A glutamate on the face of a target helix lay at the centre of this site, with aliphatic side chains beside it, several arginines around it and a short strand nearby. The target was an aminotransferase class III-fold pyridoxal phosphate-dependent enzyme from Candidatus Methylacidithermus pantelleriae, possibly a single domain of it, and the binder was a nanobody. All structures and outcomes described here were computed, and none was measured.

Target sequence: MPEKGRLLLERLVGLASRFSILRAPRGLGLLAGVDVVDNNGRADPQKAIQIAKRLLERGLVLVPSGVKGSSLSFCPPLTIRRKELQWALEELERVLGSMA

Starting nanobody: QVQLQESGGGLVAAGGSLRLSCAASGNTSIISLMGWYRQAPGKERELVASISRRGDTDYADSVKGRFTISRDNAKNTVYLAMASLKPEDTAVYYCAAWRLRYDDDSGGYTMDVDYWGQGTQVTVSS

The two are predicted to dock like this:
């Protein structure tokens, strides 16, 4: 597993441990995903869209995905720099904190 | 097989400091993140802090600015420096280690806490 992909998955795992609206972080290469759920653990596509829209306003493109549209997919370019990846994860953390 | 051994807990007055240690032994090459959870009586176990092999840290909001996690990869040991302790920090503190594994169902990697220490009591008196 490439080092940048490991960083991405590790940070998503950390965020899912802190923010209960995230579940099931997963990764393959630089591709990563996480599920967005409500307080009862059920898929919450409205929150997924809300997170994606707030991140887009901050210049980060995350696409709602999955059968129910309640997952968030990270598809960074192969050339992404580590600091840009870290910036993206910090922005996600800020958005999640504003919705808690 | 990985074993985690905590040390450094105890009784301390409010405003005081403690330093917890957790040494990992066994097949430590499969460990990714290491960190600390805590569980107060009648409450669920909650993440306190985690740290990657590269030193990337994550903290619970309730401990940011007061606790510092660090990692010595050569010794397979993580440390939690706890300062400005409050009675609310009273809990059993558990060392945790995450294992990176490939999940055939998702076709990708996941990372779960597979290994736990026995716990060390931290008691903060008012």
């Amino acid at each position: 597993m490439p080092e940048k992909g490991r960083l991405l998955l590790e940070r998503l795992v950390g965020l899912a441990s802190r923010f209960s609206i995230l579940r099931a972080p997963r990764g393959l290469g630089l591709l990563a995903g996480v599920d967005v759920v409500d307080n009862n653990g059920r898929a919450d596509p409205q929150k997924a869209i809300q997170i994606a829209k707030r991140l887009l306003e901050r210049g980060l493109v995350l696409v709602p995905s999955g059968v129910k549209g309640s997952s968030l997919s990270f598809c960074p370019p192969l050339t992404i720099r580590r600091k840009e990846l870290q910036w993206a994860l910090e922005e996600l953390e800020r958005v999640l904190g504003s919705m808690a | 097989q990985v074993q985690l051994q905590e040390s450094g807990g105890g009784l301390v007055a409010a405003g005081g400091s403690l330093r917890l240690s957790c040494a990992a032994s066994g097949n430590t090459s499969i460990i990714s993140l290491m960190g600390w959870y805590r569980q107060a009586p009648g409450k669920e176990r909650e993440l306190v802090a985690s740290i990657s092999r590269r030193g990337d840290t994550d903290y619970a909001d309730s401990v940011k600015g007061r606790f510092t996690i660090s990692r010595d990869n050569a010794k397979n040991t993580v440390y939690l420096a706890m300062a400005s302790l409050k009675p609310e920090d009273t809990a059993v503190y558990y060392c945790a280690a995450w294992r990176l594994r490939y999940d055939d169902d998702s076709g990708g990697y996941t990372m779960d806490v597979d290994y736990w220490g026995q716990g060390t009591q931290v008691t903060v008196s008012s």

Residues were numbered sequentially along each chain, without an antibody numbering scheme. Every mutant was made from, and compared with, the incumbent, the best design up to that point.

The first mutant carried Tyr109→Asn in CDR3. The tyrosine had rested against target Met1 and Leu28, and its backbone hydrogen-bonded to that of target Gly27. Predicted affinity was lower, and the starting design stayed. No reliable pose emerged, but a small polar side chain probably could not replace the ring's packing.

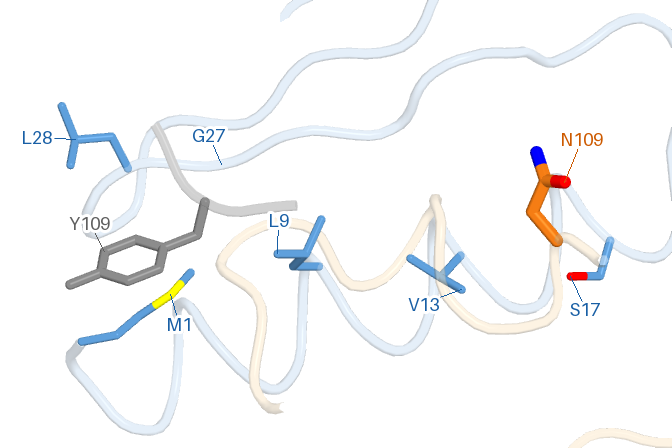
Tyr109→Asn overlaid on the earlier pose near target Met1, Gly27 and Leu28, with the old side chain gray, the new one orange and target residues blue. In every panel, a dashed line is a polar contact in that particular model; the text follows the consensus of the predictions, so the two can differ.

Leu100→Arg replaced a CDR3 residue that had touched target Met1. This mutant came out ahead in the prediction and became the incumbent. The arginine lay near target Arg6, and binder Tyr109 lost its contact with Met1. Neighbouring positive charges would ordinarily repel, so the contacts did not explain the gain.

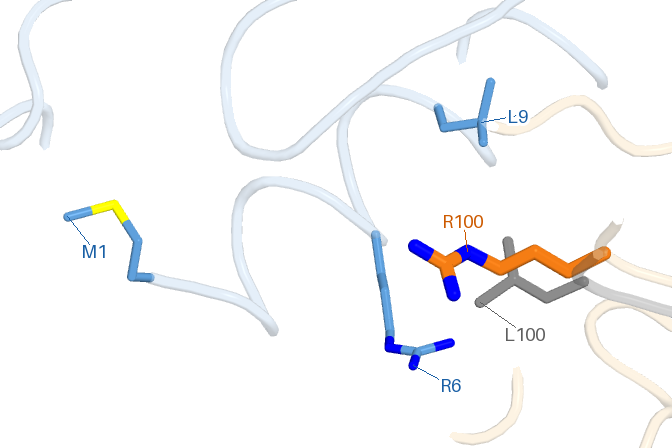
Leu100→Arg with target Met1, Arg6 and Leu9.

In CDR2, Arg54→Met removed a side chain that had packed and formed a salt bridge with target Glu3 while lying near target Arg82. Predicted binding was greatly reduced, and the arginine was kept. The complex could not be modelled confidently; the salt bridge presumably mattered more than any repulsion from Arg82.

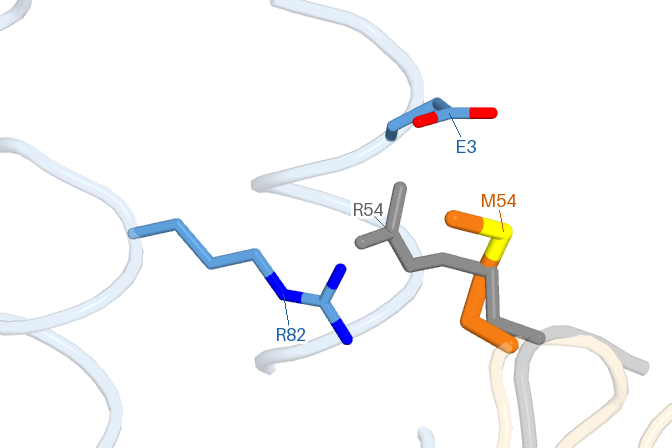
Arg54→Met with target Glu3 and Arg82.

The next mutant combined Arg54→Gln and Asp58→His in CDR2 with Gly108→His and Thr110→Trp in CDR3. Arg54 and Asp58 had formed salt bridges with target Glu3 and Arg18, respectively, Gly108 had grazed target Gly27 and Leu28, and Thr110 had leaned on target Arg26. The set brought a large predicted loss and was discarded. With no dependable pose, neither the lost charges nor the added bulk could be singled out.

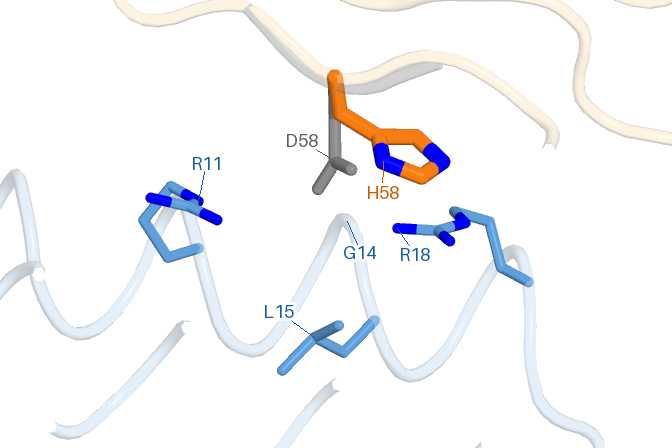
Asp58→His overlaid on the earlier pose near target Arg11, Gly14, Leu15 and Arg18.

Arg100→Asn altered the CDR3 residue beside target Arg6. Predicted affinity was much lower, so Arg100 stayed. Although the pose was uncertain, removing the like charge had evidently not helped. Because leucine had also trailed arginine, the position may have needed a long side chain.

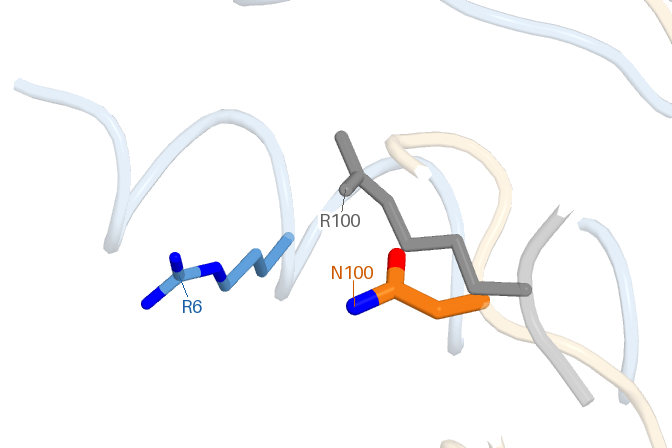
Arg100→Asn with target Arg6.

Met111→Ala shortened a CDR3 side chain that had lain across target Leu9, Glu10 and Val13. The mutation was predicted to be very harmful and was dropped. No convincing complex was obtained, and alanine would probably have left this largely nonpolar helix surface uncovered.

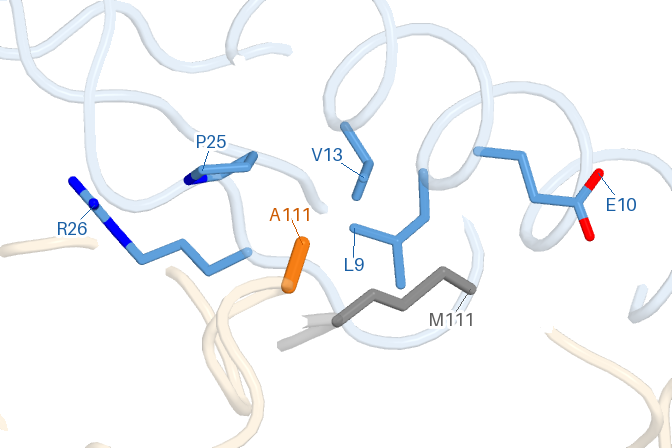
Met111→Ala with target Leu9, Glu10 and Val13.

Ser52→Lys changed a CDR2 residue that had only brushed target Glu10. The mutant came out far behind in the prediction, leaving the incumbent in place. It had no trustworthy pose. Lysine complemented the glutamate in charge but may have been too long for the space.

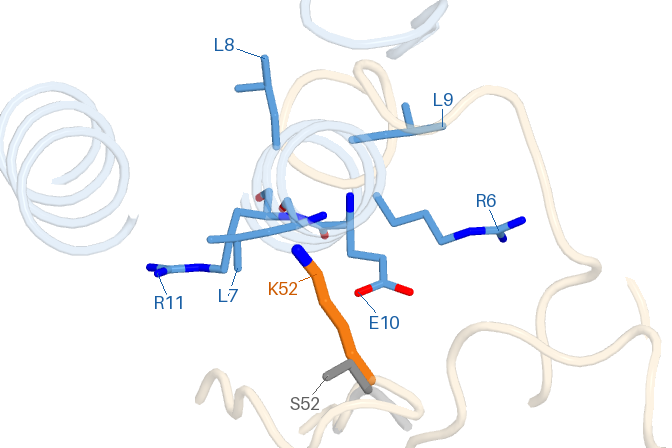
Ser52→Lys overlaid on the earlier pose near target Leu7, Glu10 and Arg11.

Asp56→His in CDR2 was paired with Thr110→Val in CDR3. The aspartate had sat near the like charge of target Glu10, and the threonine against target Arg26. Predicted binding was improved, and both mutations were carried forward. His56 packed against target Arg11 and hydrogen-bonded to it, while Val110 kept the Arg26 contact. Relief of repulsion and the new bond were plausible causes, although neither mutation was tested alone.

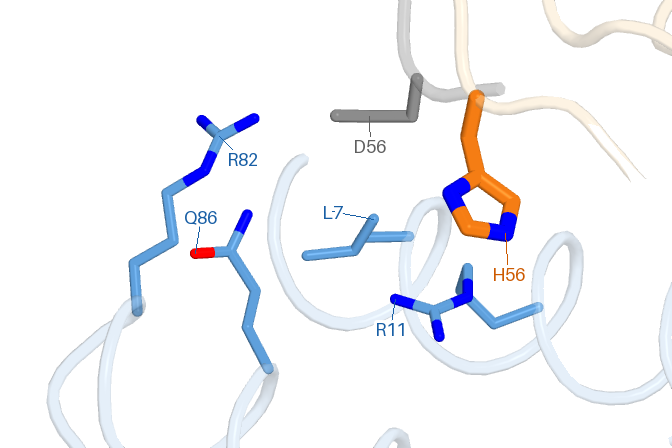
Asp56→His with target Leu7, Arg11 and Arg82.

Met111→Leu offered a different hydrophobic side chain to target Leu9, Glu10 and Val13, which the methionine had covered. A large predicted loss followed, and methionine was retained. The pose was unresolved. Taken with the alanine result, this suggested that the patch required the reach and flexibility of an unbranched chain as well as hydrophobicity.

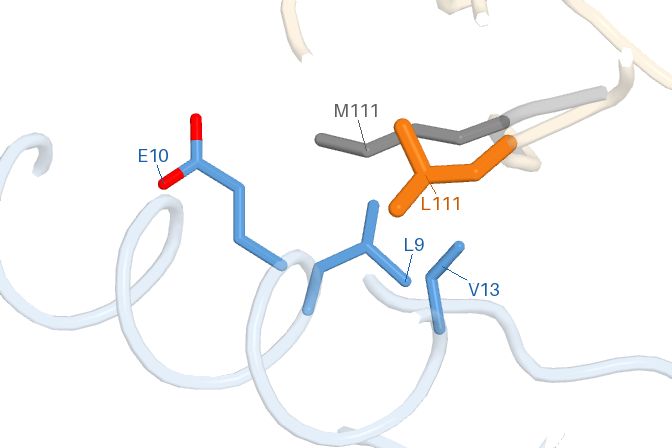
Met111→Leu overlaid on the earlier pose near target Leu9, Glu10 and Val13.

Val110→Trp enlarged the CDR3 residue resting on target Arg26. Predicted affinity was far lower, and the valine remained. No pose was credible, but the indole probably crowded a space that had accommodated both threonine and valine.

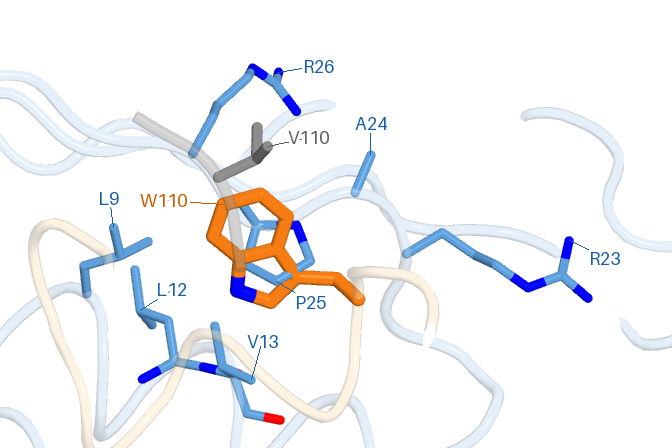
Val110→Trp overlaid on the earlier pose near target Val13, Pro25 and Arg26.

Gly108→Ala added a methyl group where CDR3 had made only glancing contact with target Gly27 and Leu28. The mutation was predicted to be helpful and joined the incumbent. Ala108 settled against target Arg26 and Gly27, likely filling a small gap along the strand and perhaps stiffening the loop.

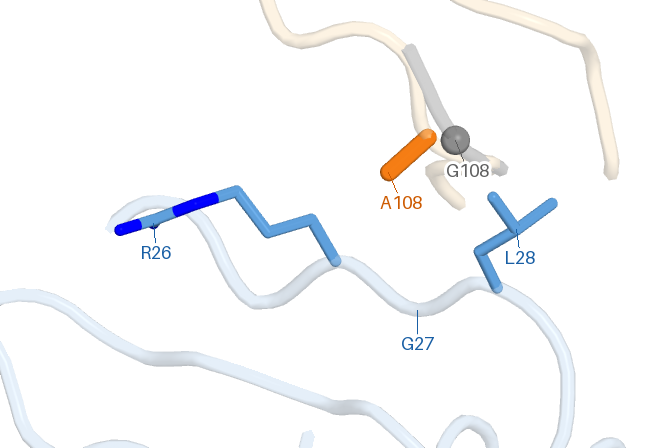
Gly108→Ala with target Arg26, Gly27 and Leu28.

The neighbouring mutation, Gly107→Asn, affected a residue that had scarcely reached target Leu28. Predicted binding was essentially unchanged, and the mutation was not adopted. The asparagine made equally little contact, consistent with a position at the rim of the interface.

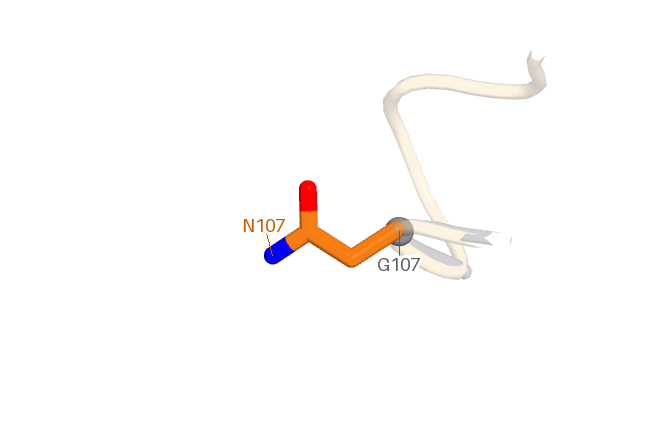
Gly107→Asn, with no target residue near enough to be drawn.

Another mutant combined Ser52→Thr, Thr57→Val and Tyr59→Gln in CDR2 with Gly107→Asn in CDR3. Ser52, Tyr59 and Gly107 had lightly touched target Glu10, Arg18 and Leu28, respectively, and Thr57 had made no consistent contact. The result was a predicted gain, and all four mutations were kept. Thr52 now packed on Glu10, whereas the other three remained peripheral. Elsewhere, binder Leu33 and Leu47 picked up packing with Glu10 and Arg18, respectively, and binder Lys64 no longer lay near Arg18. A snugger fit along the helix was a possible reason, but no single mutation could be credited.

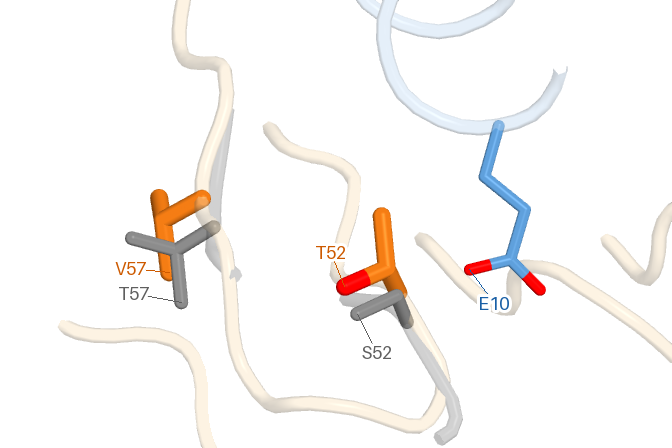
Ser52→Thr and Thr57→Val with target Glu10.

In CDR1, Leu33→Phe replaced a side chain seated on target Glu10 and Val13. Predicted binding was sharply reduced, so leucine stayed. The mutant could not be placed with confidence; the rigid ring was probably too large to fit against the helix.

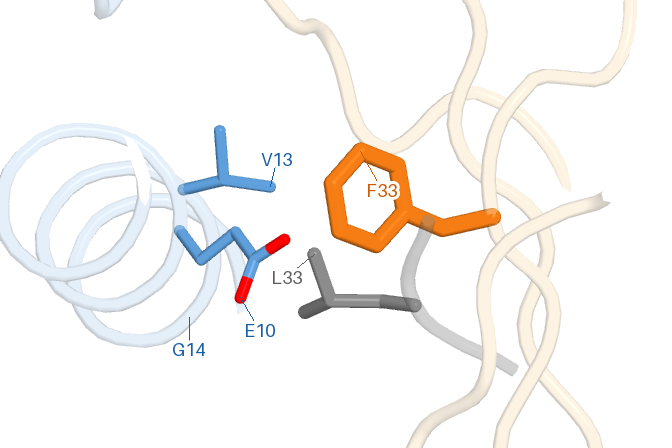
Leu33→Phe with target Glu10, Val13 and Gly14.

Thr52→Ser, Ala108→Gly, Tyr109→Phe and Met111→Gln were then made together. On the target, Thr52 had contacted Glu10, Ala108 had met Arg26 and Gly27, Tyr109 had engaged Gly27 and Leu28, and Met111 had covered Leu9, Glu10 and Val13. This mutant fell far behind in the prediction and was set aside without a reliable pose. Loss of Met111 was a reasonable suspect, given the earlier substitutions there, but two previously adopted mutations had also been reversed.

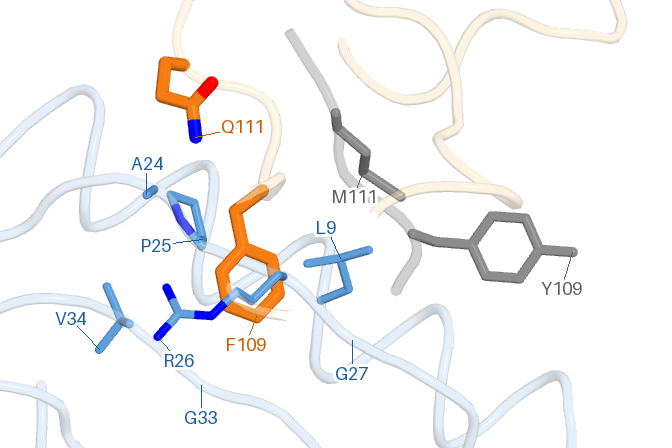
Tyr109→Phe and Met111→Gln overlaid on the earlier pose near target Leu9, Arg26 and Gly27.

Tyr109→Phe alone removed the hydroxyl from the residue that met target Gly27 and Leu28. It was predicted to be harmless but offered no clear advantage, and the incumbent kept its tyrosine. Phenylalanine preserved the backbone hydrogen bond to Gly27 and the packing on Leu28. Set against the asparagine result, this implied that the ring mattered and the hydroxyl was dispensable.

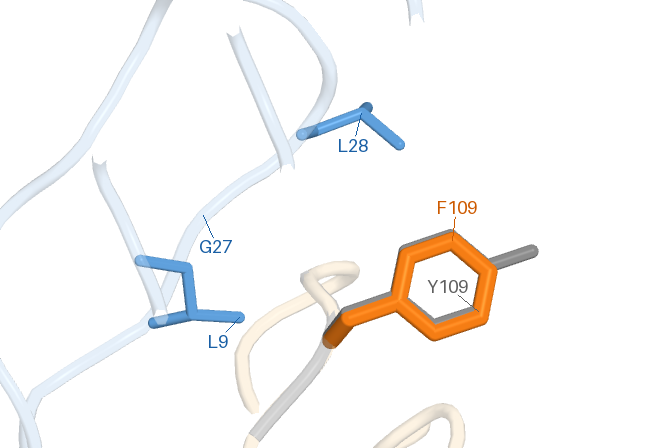
Tyr109→Phe with target Leu9, Gly27 and Leu28.

The best design overall carried Ser52→Thr, Asp56→His, Thr57→Val, Tyr59→Gln, Leu100→Arg, Gly107→Asn, Gly108→Ala and Thr110→Val. Its predicted affinity was much higher than that of the starting nanobody, although its interface was modelled with only moderate confidence.

Final nanobody: QVQLQESGGGLVAAGGSLRLSCAASGNTSIISLMGWYRQAPGKERELVASITRRGHVDQADSVKGRFTISRDNAKNTVYLAMASLKPEDTAVYYCAAWRRRYDDDSNAYVMDVDYWGQGTQVTVSS

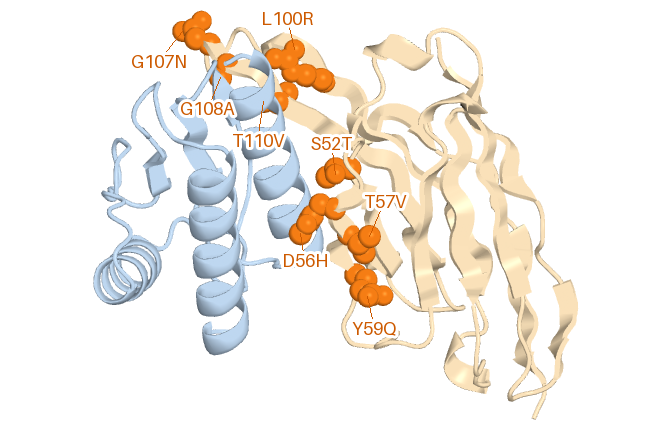
The final complex, with the target pale blue, the binder pale orange and side chains that differ from the start shown as orange spheres.

The predictions favored closely fitted side chains over target Leu9, Glu10 and Val13: flexible Met111, aliphatic Leu33 and a small residue such as threonine at binder position 52, with binder Trp98 also on Val13. Along target Arg26 to Leu28, they favored alanine at binder position 108, an aromatic ring at 109 with its backbone bonded to Gly27, and a compact branched residue at 110. Around this core, the preferred binder set Arg54 against Glu3, His56 against Arg11, Asp58 against Arg18 and, despite the like charge, Arg100 against Arg6, although the contributions of His56 and Asp58 were never isolated. The changes to avoid, by these predictions, were added bulk at binder positions 33, 52 and 110, loss of the ring at 109, and replacement of Arg54, Arg100 or Met111.